Scientist: The target is a HipA N-terminal subdomain 1 domain-containing protein from Saprospirales: MFNKLIDRFQVFFKSEDREVDLSTPVDSIAEFDLTYQHLIIGTLQHQDGQWSFAYSEAFKNQNQIKAIVDFPDKDKVYQSSMLFPFFSSRIPSLQRLKIQKAIPENFTMDEVGLLKMFGKQSITNPYQLVSS

The starting design is a 64-residue minibinder: SLEAEFRRRFRLLRRRFLRQVKLWEAWFKENGLSDEDYYEKVLDTYEIFEIDLRDLIEYFRKLQ

Predicted complex (target, then binder):
């Protein structure tokens, strides 16, 4: 009985190595809107190996919603070759059963795909991230 | 074994937690952001780790 259970575990957990060093292909093109209460706060983009985040003009023209702690300068275009932790923290652990079961076969395991699939909601902030 | 698989997945969750904390630290240092705000990110990351661990524990309990 345990041997059969162990075999099923090994099949189930075979994707565990996928999580370790997630990356974004240099040629990947992606765009996401960060939203709150129907306002587009800013836009996250990836192109030519660079992630960028910038606040929207609509956000800059209002005073009710404070800037995100991670991005305190409303006028700056933030750039990085690595996905900002504000967004990468939205990617769930691949060790969770619910997450592994939701991932299709032949899914290309990268940050853009995982953000599109799982990154809309965050446990730690009220912003929604919507692929555009 | 079942215990060995649980320990392996637990180590991966712990590694993810430590990596996320390290990424927050680097970002906050690089951008001159406050230590208090960094500590809040660490607490948030621990909350996520706790949820992930609880989910893992429940899964393995159902297999026993």
């Amino acid at each position: 009985m345990f041997n059969k259970l162990i075999d099923r575990f090994q099949v189930f957990f075979k994707s565990e190595d996928r999580e370790v060093d997630l990356s974004t292909p240099v040629d990947s093109i992606a765009e996401f809107d960060l939203t709150y209460q129907h306002l587009i706060i800013g836009t996250l983009q990836h192109q030519d190996g660079q992630w960028s985040f910038a606040y929207s003009e609509a956000f800059k023209n209002q005073n009710q919603i404070k800037a995100i702690v991670d991005f305190p300068d409303k006028d700056k275009v933030y750039q990085s070759s690595m996905l900002f932790p504000f967004f990468s923290s939205r990617i769930p652990s691949l060790q969770r059963l619910k997450i592994q079961k939701a991932i299709p076969e032949n899914f290309t395991m990268d940050e853009v795909g995982l953000l599109k699939m799982f990154g809309k909601q965050s446990i730690t902030n009220p912003y929604q991230l919507v692929s555009s | 074994s079942l215990e060995a698989e649980f320990r392996r997945r637990f180590r991966l969750l712990r590694r993810r937690f430590l990596r996320q904390v390290k990424l927050w630290e680097a970002w906050f240092k690089e951008n001159g952001l406050s230590d208090e705000d960094y500590y809040e990110k660490v607490l948030d990351t621990y909350e996520i780790f706790e949820i992930d661990l609880r989910d893992l524990i429940e899964y393995f309990r159902k297999l026993q």

How does it sit?

Colleague: Its two helices lie against the target. On the first, Trp27 nestles among the target's Phe71, Tyr78, Phe84 and Pro85 and hydrogen-bonds to the Asp70 backbone. On the second, Lys41 forms a salt bridge with target Asp70, while Asp52 and Asp55 pair with target Arg96. All structures and outcomes here are computed predictions, not measurements, and real binding may differ.

Scientist: What about phenylalanine in place of the binder's Arg9, with lysine in place of Leu63?

Colleague: The predicted effect is negative. Arg9 only grazes the target, whereas Phe9 rests against its Gln95 and Leu97. Position 63 makes no lasting contact either way, and binder Phe28 loses target Val69. Neither replacement can be blamed alone.

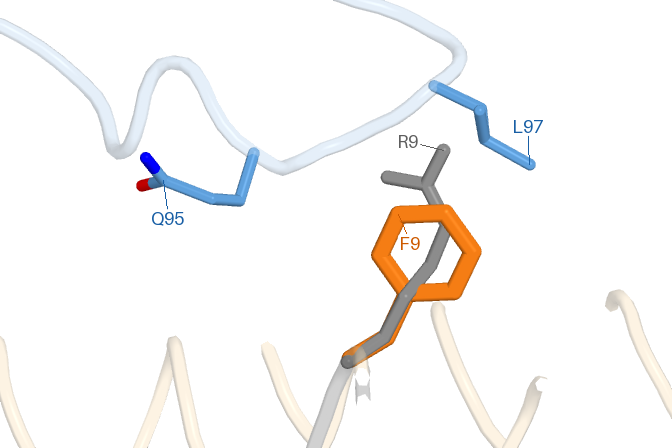
Phenylalanine (orange) in place of Arg9 (gray), with target Gln95 and Leu97 in blue. Each close-up shows one of several predicted models, with close polar atoms joined by dashes; some don't hold up in repeat predictions, and the text doesn't count them.

Scientist: And lysine in place of Arg16?

Colleague: Here the predicted effect is positive, so this variant becomes the parent, the design that later replacements build on. Lysine keeps the hydrogen bond to target Ile91's backbone and the contact with Ser93, but leaves Pro92. Binder Glu5 and Arg9 gain target Phe12, and binder Gln20 bonds to target Pro85's backbone. Perhaps the slimmer cation lets the helix settle differently.

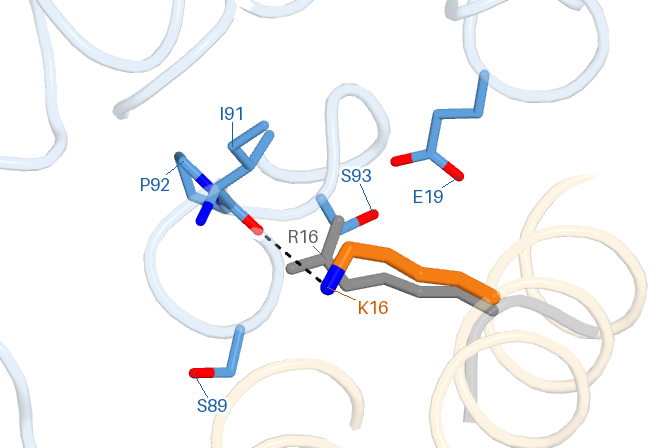
Lysine in place of Arg16, with target Ile91, Pro92 and Ser93.

Scientist: Histidine in place of Trp24, with glutamine in place of Asn31?

Colleague: The pair has a positive predicted effect, and both join Lys16 in the parent. Histidine keeps target Pro85 but gives up Asp70 and Phe86. Where asparagine hardly reaches, the longer glutamine hydrogen-bonds to target Lys76 and lies against Tyr78. Binder Phe28 gains target Asp70, while the contacts just gained by Glu5, Arg9 and Gln20 disappear. Glutamine's reach may help, but the credit cannot be divided.

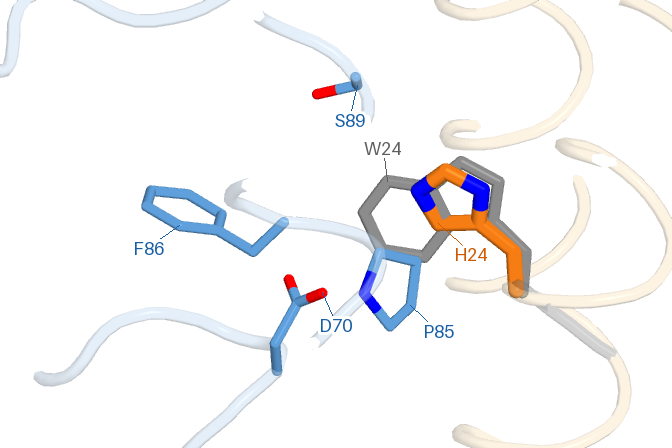
Histidine in place of Trp24, with target Asp70, Pro85 and Phe86.

Scientist: What does alanine do in place of Leu23?

Colleague: The predicted effect is neutral, so the parent stays. Leucine leans on target Pro85 and alanine scarcely reaches it, suggesting that this contact is dispensable.

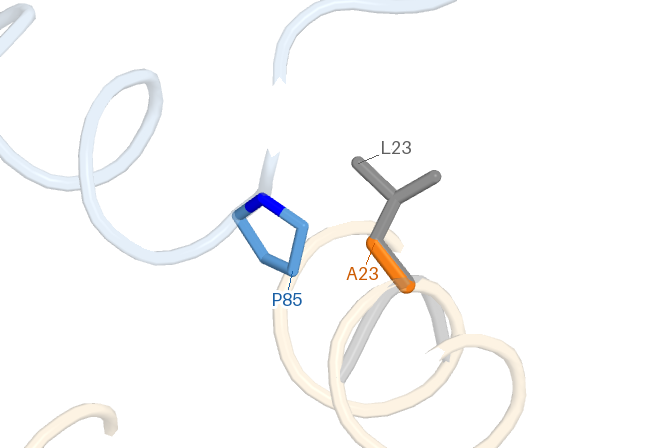
Alanine in place of Leu23, with target Pro85.

Scientist: Isoleucine in place of Leu13, plus glutamate in place of Lys62?

Colleague: Essentially no change is predicted. Both isomers at 13 meet target Gln95, and neither residue at 62 engages the target. Binder Ile48 loses target Ile123 without evident cost.

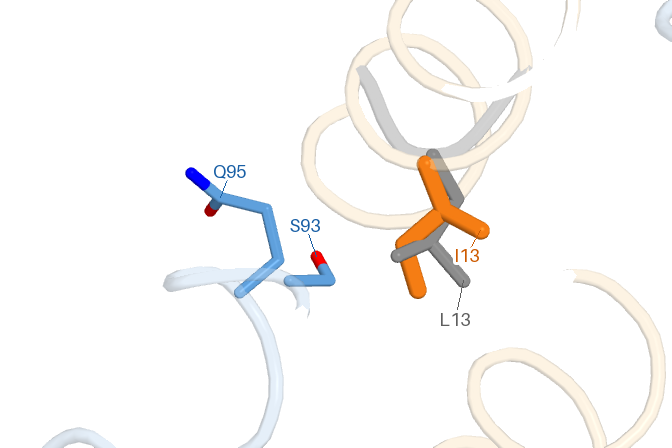
Isoleucine in place of Leu13, with target Ser93 and Gln95.

Scientist: And glutamate in place of Lys62 alone?

Colleague: That too is predicted to be neutral. The position has no stable target contact, which probably explains why it tolerates a reversed charge.

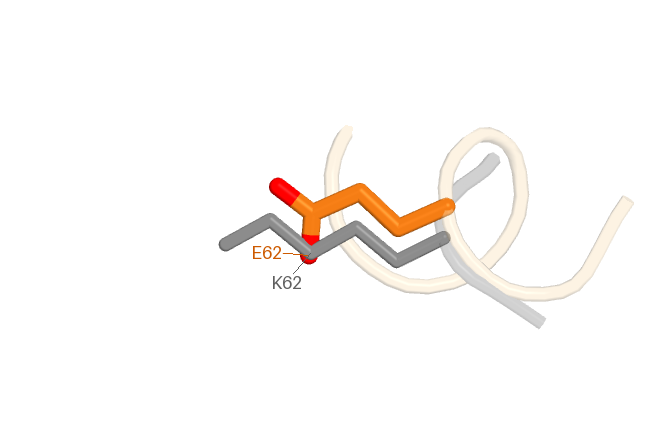
Glutamate in place of Lys62, with no target residue close enough to draw.

Scientist: How about lysine in place of Arg8?

Colleague: The predicted effect is negligible. Arginine only brushes target Phe13 and Gln95, and lysine holds no contact. The pose shifts and binder Asp55 gains a salt bridge to target Lys98, with no net benefit.

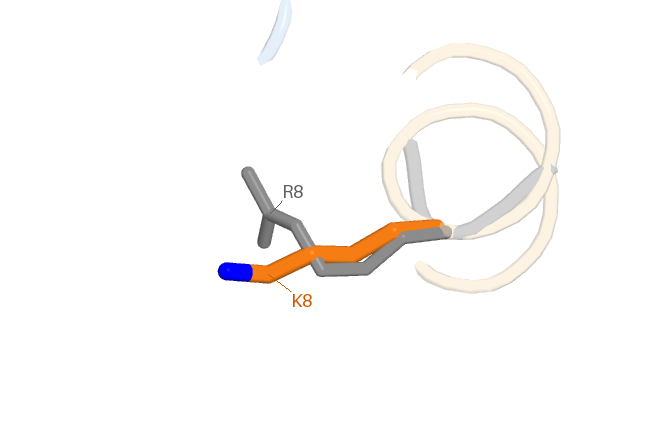
Lysine in place of Arg8, with no target residue near enough to show.

Scientist: Lysine in place of Arg9, together with leucine in place of Gln20?

Colleague: This variant's predicted effect is negative. In the parent, Arg9 hydrogen-bonds to target Gln95's backbone and touches Leu97; lysine still bonds to Gln95 but misses Leu97. Leucine trades Gln20's hydrogen bond to target Ser88 for simple contact with Ser89. Either loss could matter.

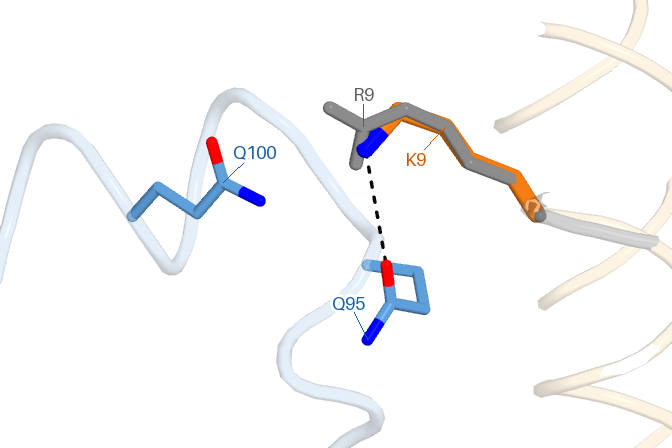
Lysine in place of Arg9, with target Gln95 and Gln100.

Scientist: Valine in place of Glu5, with isoleucine in place of Leu13?

Colleague: The prediction is level with the parent. Valine drops Glu5's contact with target Phe13, while isoleucine keeps Gln95. Binder Ile48 and Asp52 lose packing against target Ile123 and Arg96, respectively, so some loosening seems tolerable.

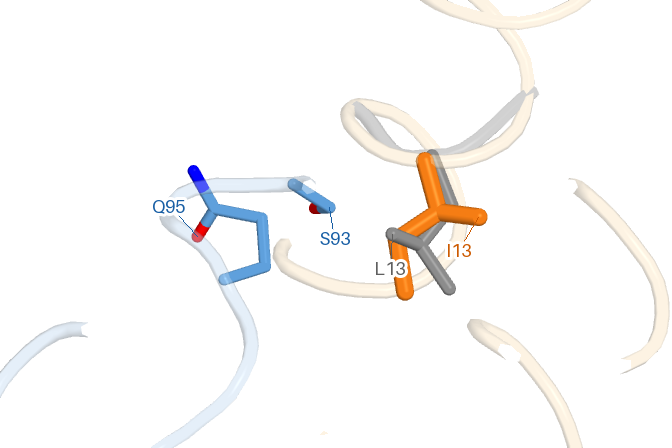
Isoleucine in place of Leu13, beside target Ser93 and Gln95.

Scientist: What about lysine in place of Arg9 by itself?

Colleague: Its predicted effect is neutral. Lysine again bonds to target Gln95 and loses Leu97. That points to Leu20, alone or in combination, as the trouble in the earlier pair, plausibly because its nonpolar side chain cannot hydrogen-bond to target Ser88.

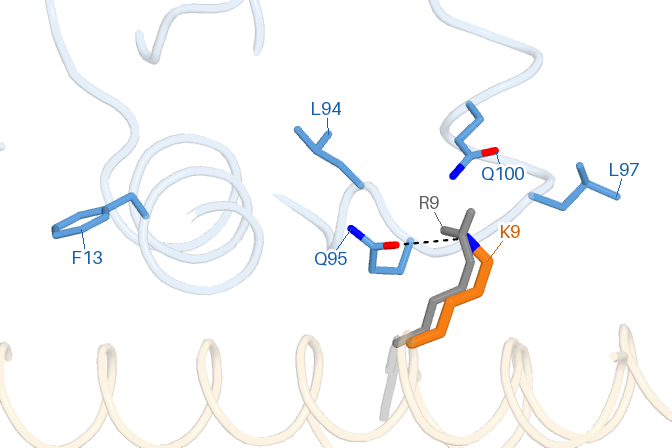
Lysine in place of Arg9, with target Gln95, Leu97 and Gln100.

Scientist: Phenylalanine in place of Leu23, and alanine in place of Asp37?

Colleague: Together they have a negative predicted effect. The ring extends leucine's contact with target Pro85 to Met82, Leu83 and Phe84, while alanine nearly loses Asp37's contact with target Val69. Binder Arg19, Asp55 and Leu63 also gain contacts. These gains leave the decline unexplained, and neither replacement is isolated.

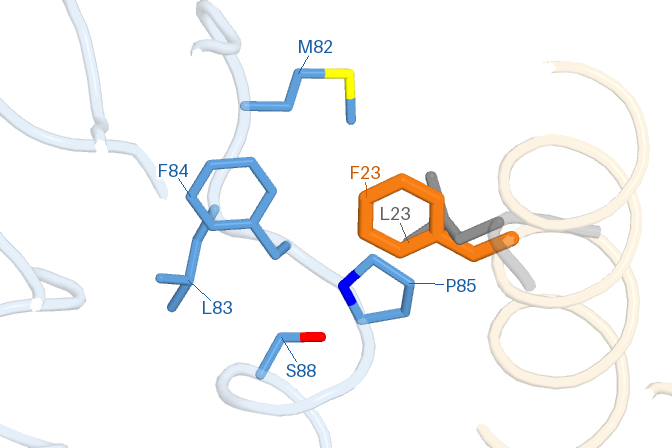
Phenylalanine in place of Leu23, with target Met82, Leu83, Phe84 and Pro85.

Scientist: Tyrosine in place of His24, with histidine in place of Asp44?

Colleague: No appreciable effect is predicted. Tyrosine stays on target Pro85 and adds a hydrogen bond to its backbone, while position 44 keeps target Thr124. First-helix residues gain contacts, but binder Ile48 and Ile51 lose target Thr124 and Ile123, respectively. The changes may cancel.

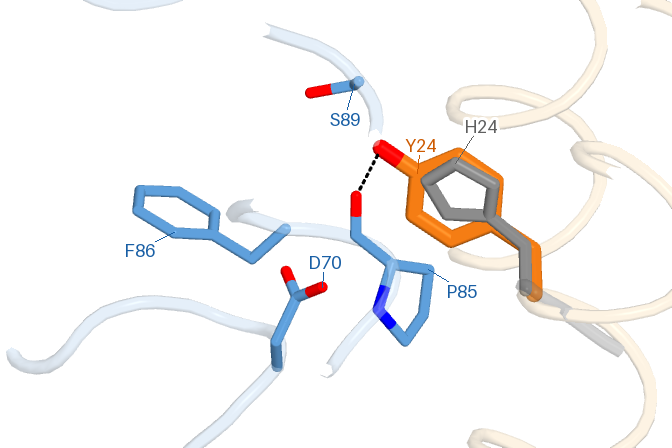
Tyrosine in place of His24, with target Asp70, Pro85 and Phe86.

Scientist: How does phenylalanine in place of Arg8 fare with tyrosine in place of Phe28?

Colleague: The predicted effect is negative. Phe8 lacks even arginine's glancing contacts. Tyr28 keeps target Val69 and Asp70 and adds a hydrogen bond to the latter. Binder Arg15 gains a salt bridge to target Asp17, while binder Arg9 loses packing against target Gln95. New polar bonds may not repay the cost of shedding water, though either replacement could be responsible.

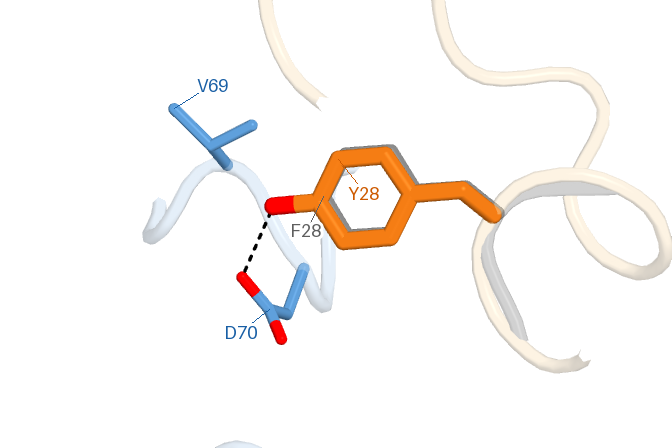
Tyrosine in place of Phe28, with target Val69 and Asp70.

Scientist: And tyrosine in place of Phe60?

Colleague: It comes out neutral in the prediction. Phenylalanine's contact with target Leu97 vanishes, so it probably contributes little.

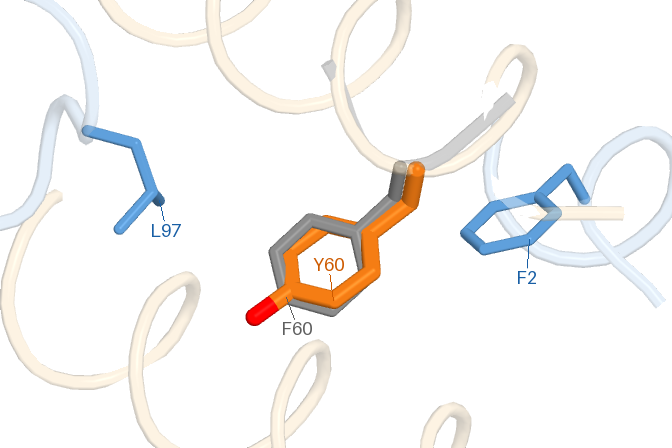
Tyrosine in place of Phe60, with target Phe2 and Leu97.

Scientist: What of valine in place of Leu33, in the binder's loop?

Colleague: Again the predicted effect is neutral. The shorter valine leaves target Asp70 and Pro72 and just skims Val69. Binder Gln31 picks up Pro72, which may compensate.

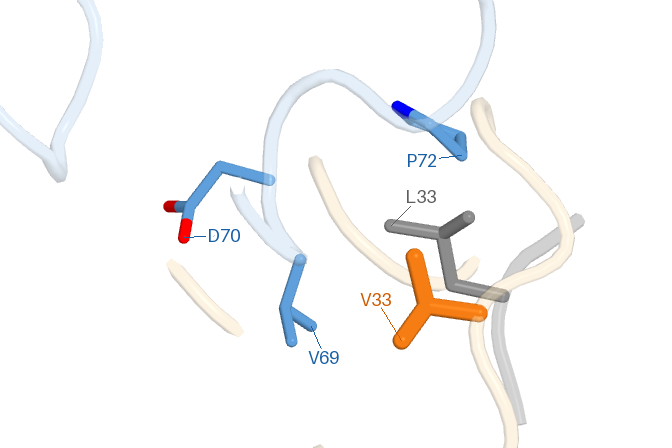
Valine in place of Leu33, with target Val69, Asp70 and Pro72.

Scientist: Alanine in place of Glu47, with glutamate in place of Ile51?

Colleague: The prediction hardly moves. Both parent residues, on the second helix, touch target Ile123. Alanine mostly withdraws, while Glu51 maintains contact, presumably through the nonpolar stem of its side chain.

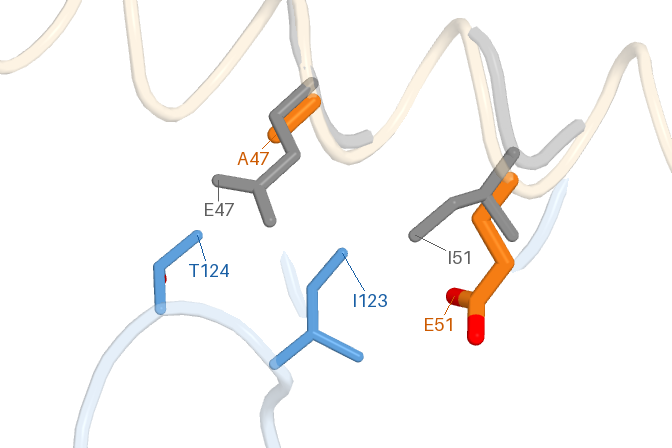
Glutamate in place of Ile51 and alanine in place of Glu47, with target Ile123 and Thr124.

Scientist: Asparagine in place of Asp52?

Colleague: That replacement has a negative predicted effect. Aspartate touches target Ser93 and forms a salt bridge with Arg96. Asparagine leaves Ser93 and holds Arg96 through packing and a hydrogen bond. The two are similar in size, so the lost charge is the likely cause. A new bond from binder Gln20 to target Ser89's backbone does not make up for it.

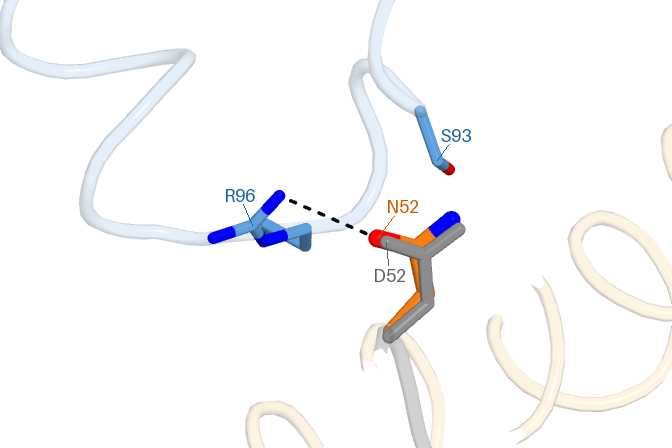
Asparagine in place of Asp52, with target Ser93 and Arg96.

Scientist: Arginine in place of Phe28, with methionine in place of Glu47?

Colleague: The predicted effect is strongly negative. Arginine abandons the ring's contacts with target Val69 and Asp70, and binder Leu33 loses Asp70 too. Methionine meets target Ile123 as glutamate does. Losing the ring looks the likelier cause, although this variant does not isolate it.

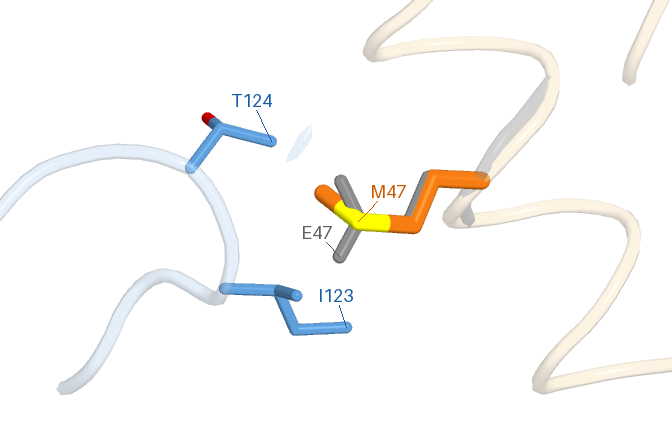
Methionine in place of Glu47, with target Ile123 and Thr124.

Scientist: Which design is best overall?

Colleague: The parent with lysine in place of Arg16, histidine in place of Trp24 and glutamine in place of Asn31. Against the start, the predicted effect is large and positive, and the interface is modelled with confidence. Its sequence is: SLEAEFRRRFRLLRRKFLRQVKLHEAWFKEQGLSDEDYYEKVLDTYEIFEIDLRDLIEYFRKLQ

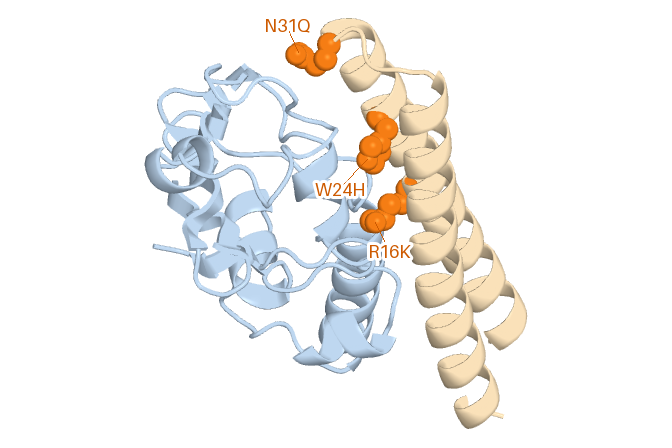
The final complex, with the target pale blue, the binder pale orange and the side chains that differ from the start as orange spheres.

Scientist: So what does this target want from a binder?

Colleague: On the first helix, the predictions favor lysine at 16 for target Ile91's backbone, a hydrogen-bonding glutamine at 20 near target Ser88, and histidine at 24 together with glutamine at 31, which reaches target Lys76. Aromatic Trp27 and Phe28 appear to anchor the binder around target Val69, Asp70 and Pro85, though no variant tests Trp27. On the second helix, they favor a negative charge at 52 facing target Arg96. The salt bridges from Lys41 and Asp55 persist, also untested.

The predictions argue against neutralizing Asp52 and, less certainly because these come in pairs, against leucine at 20, arginine or tyrosine at 28, Phe9 with Lys63, and Phe23 with Ala37. Modest replacements at binder positions 8, 13, 33 and 60 are tolerated, as is charge reversal at 62, and extra contacts alone do not ensure better predicted binding.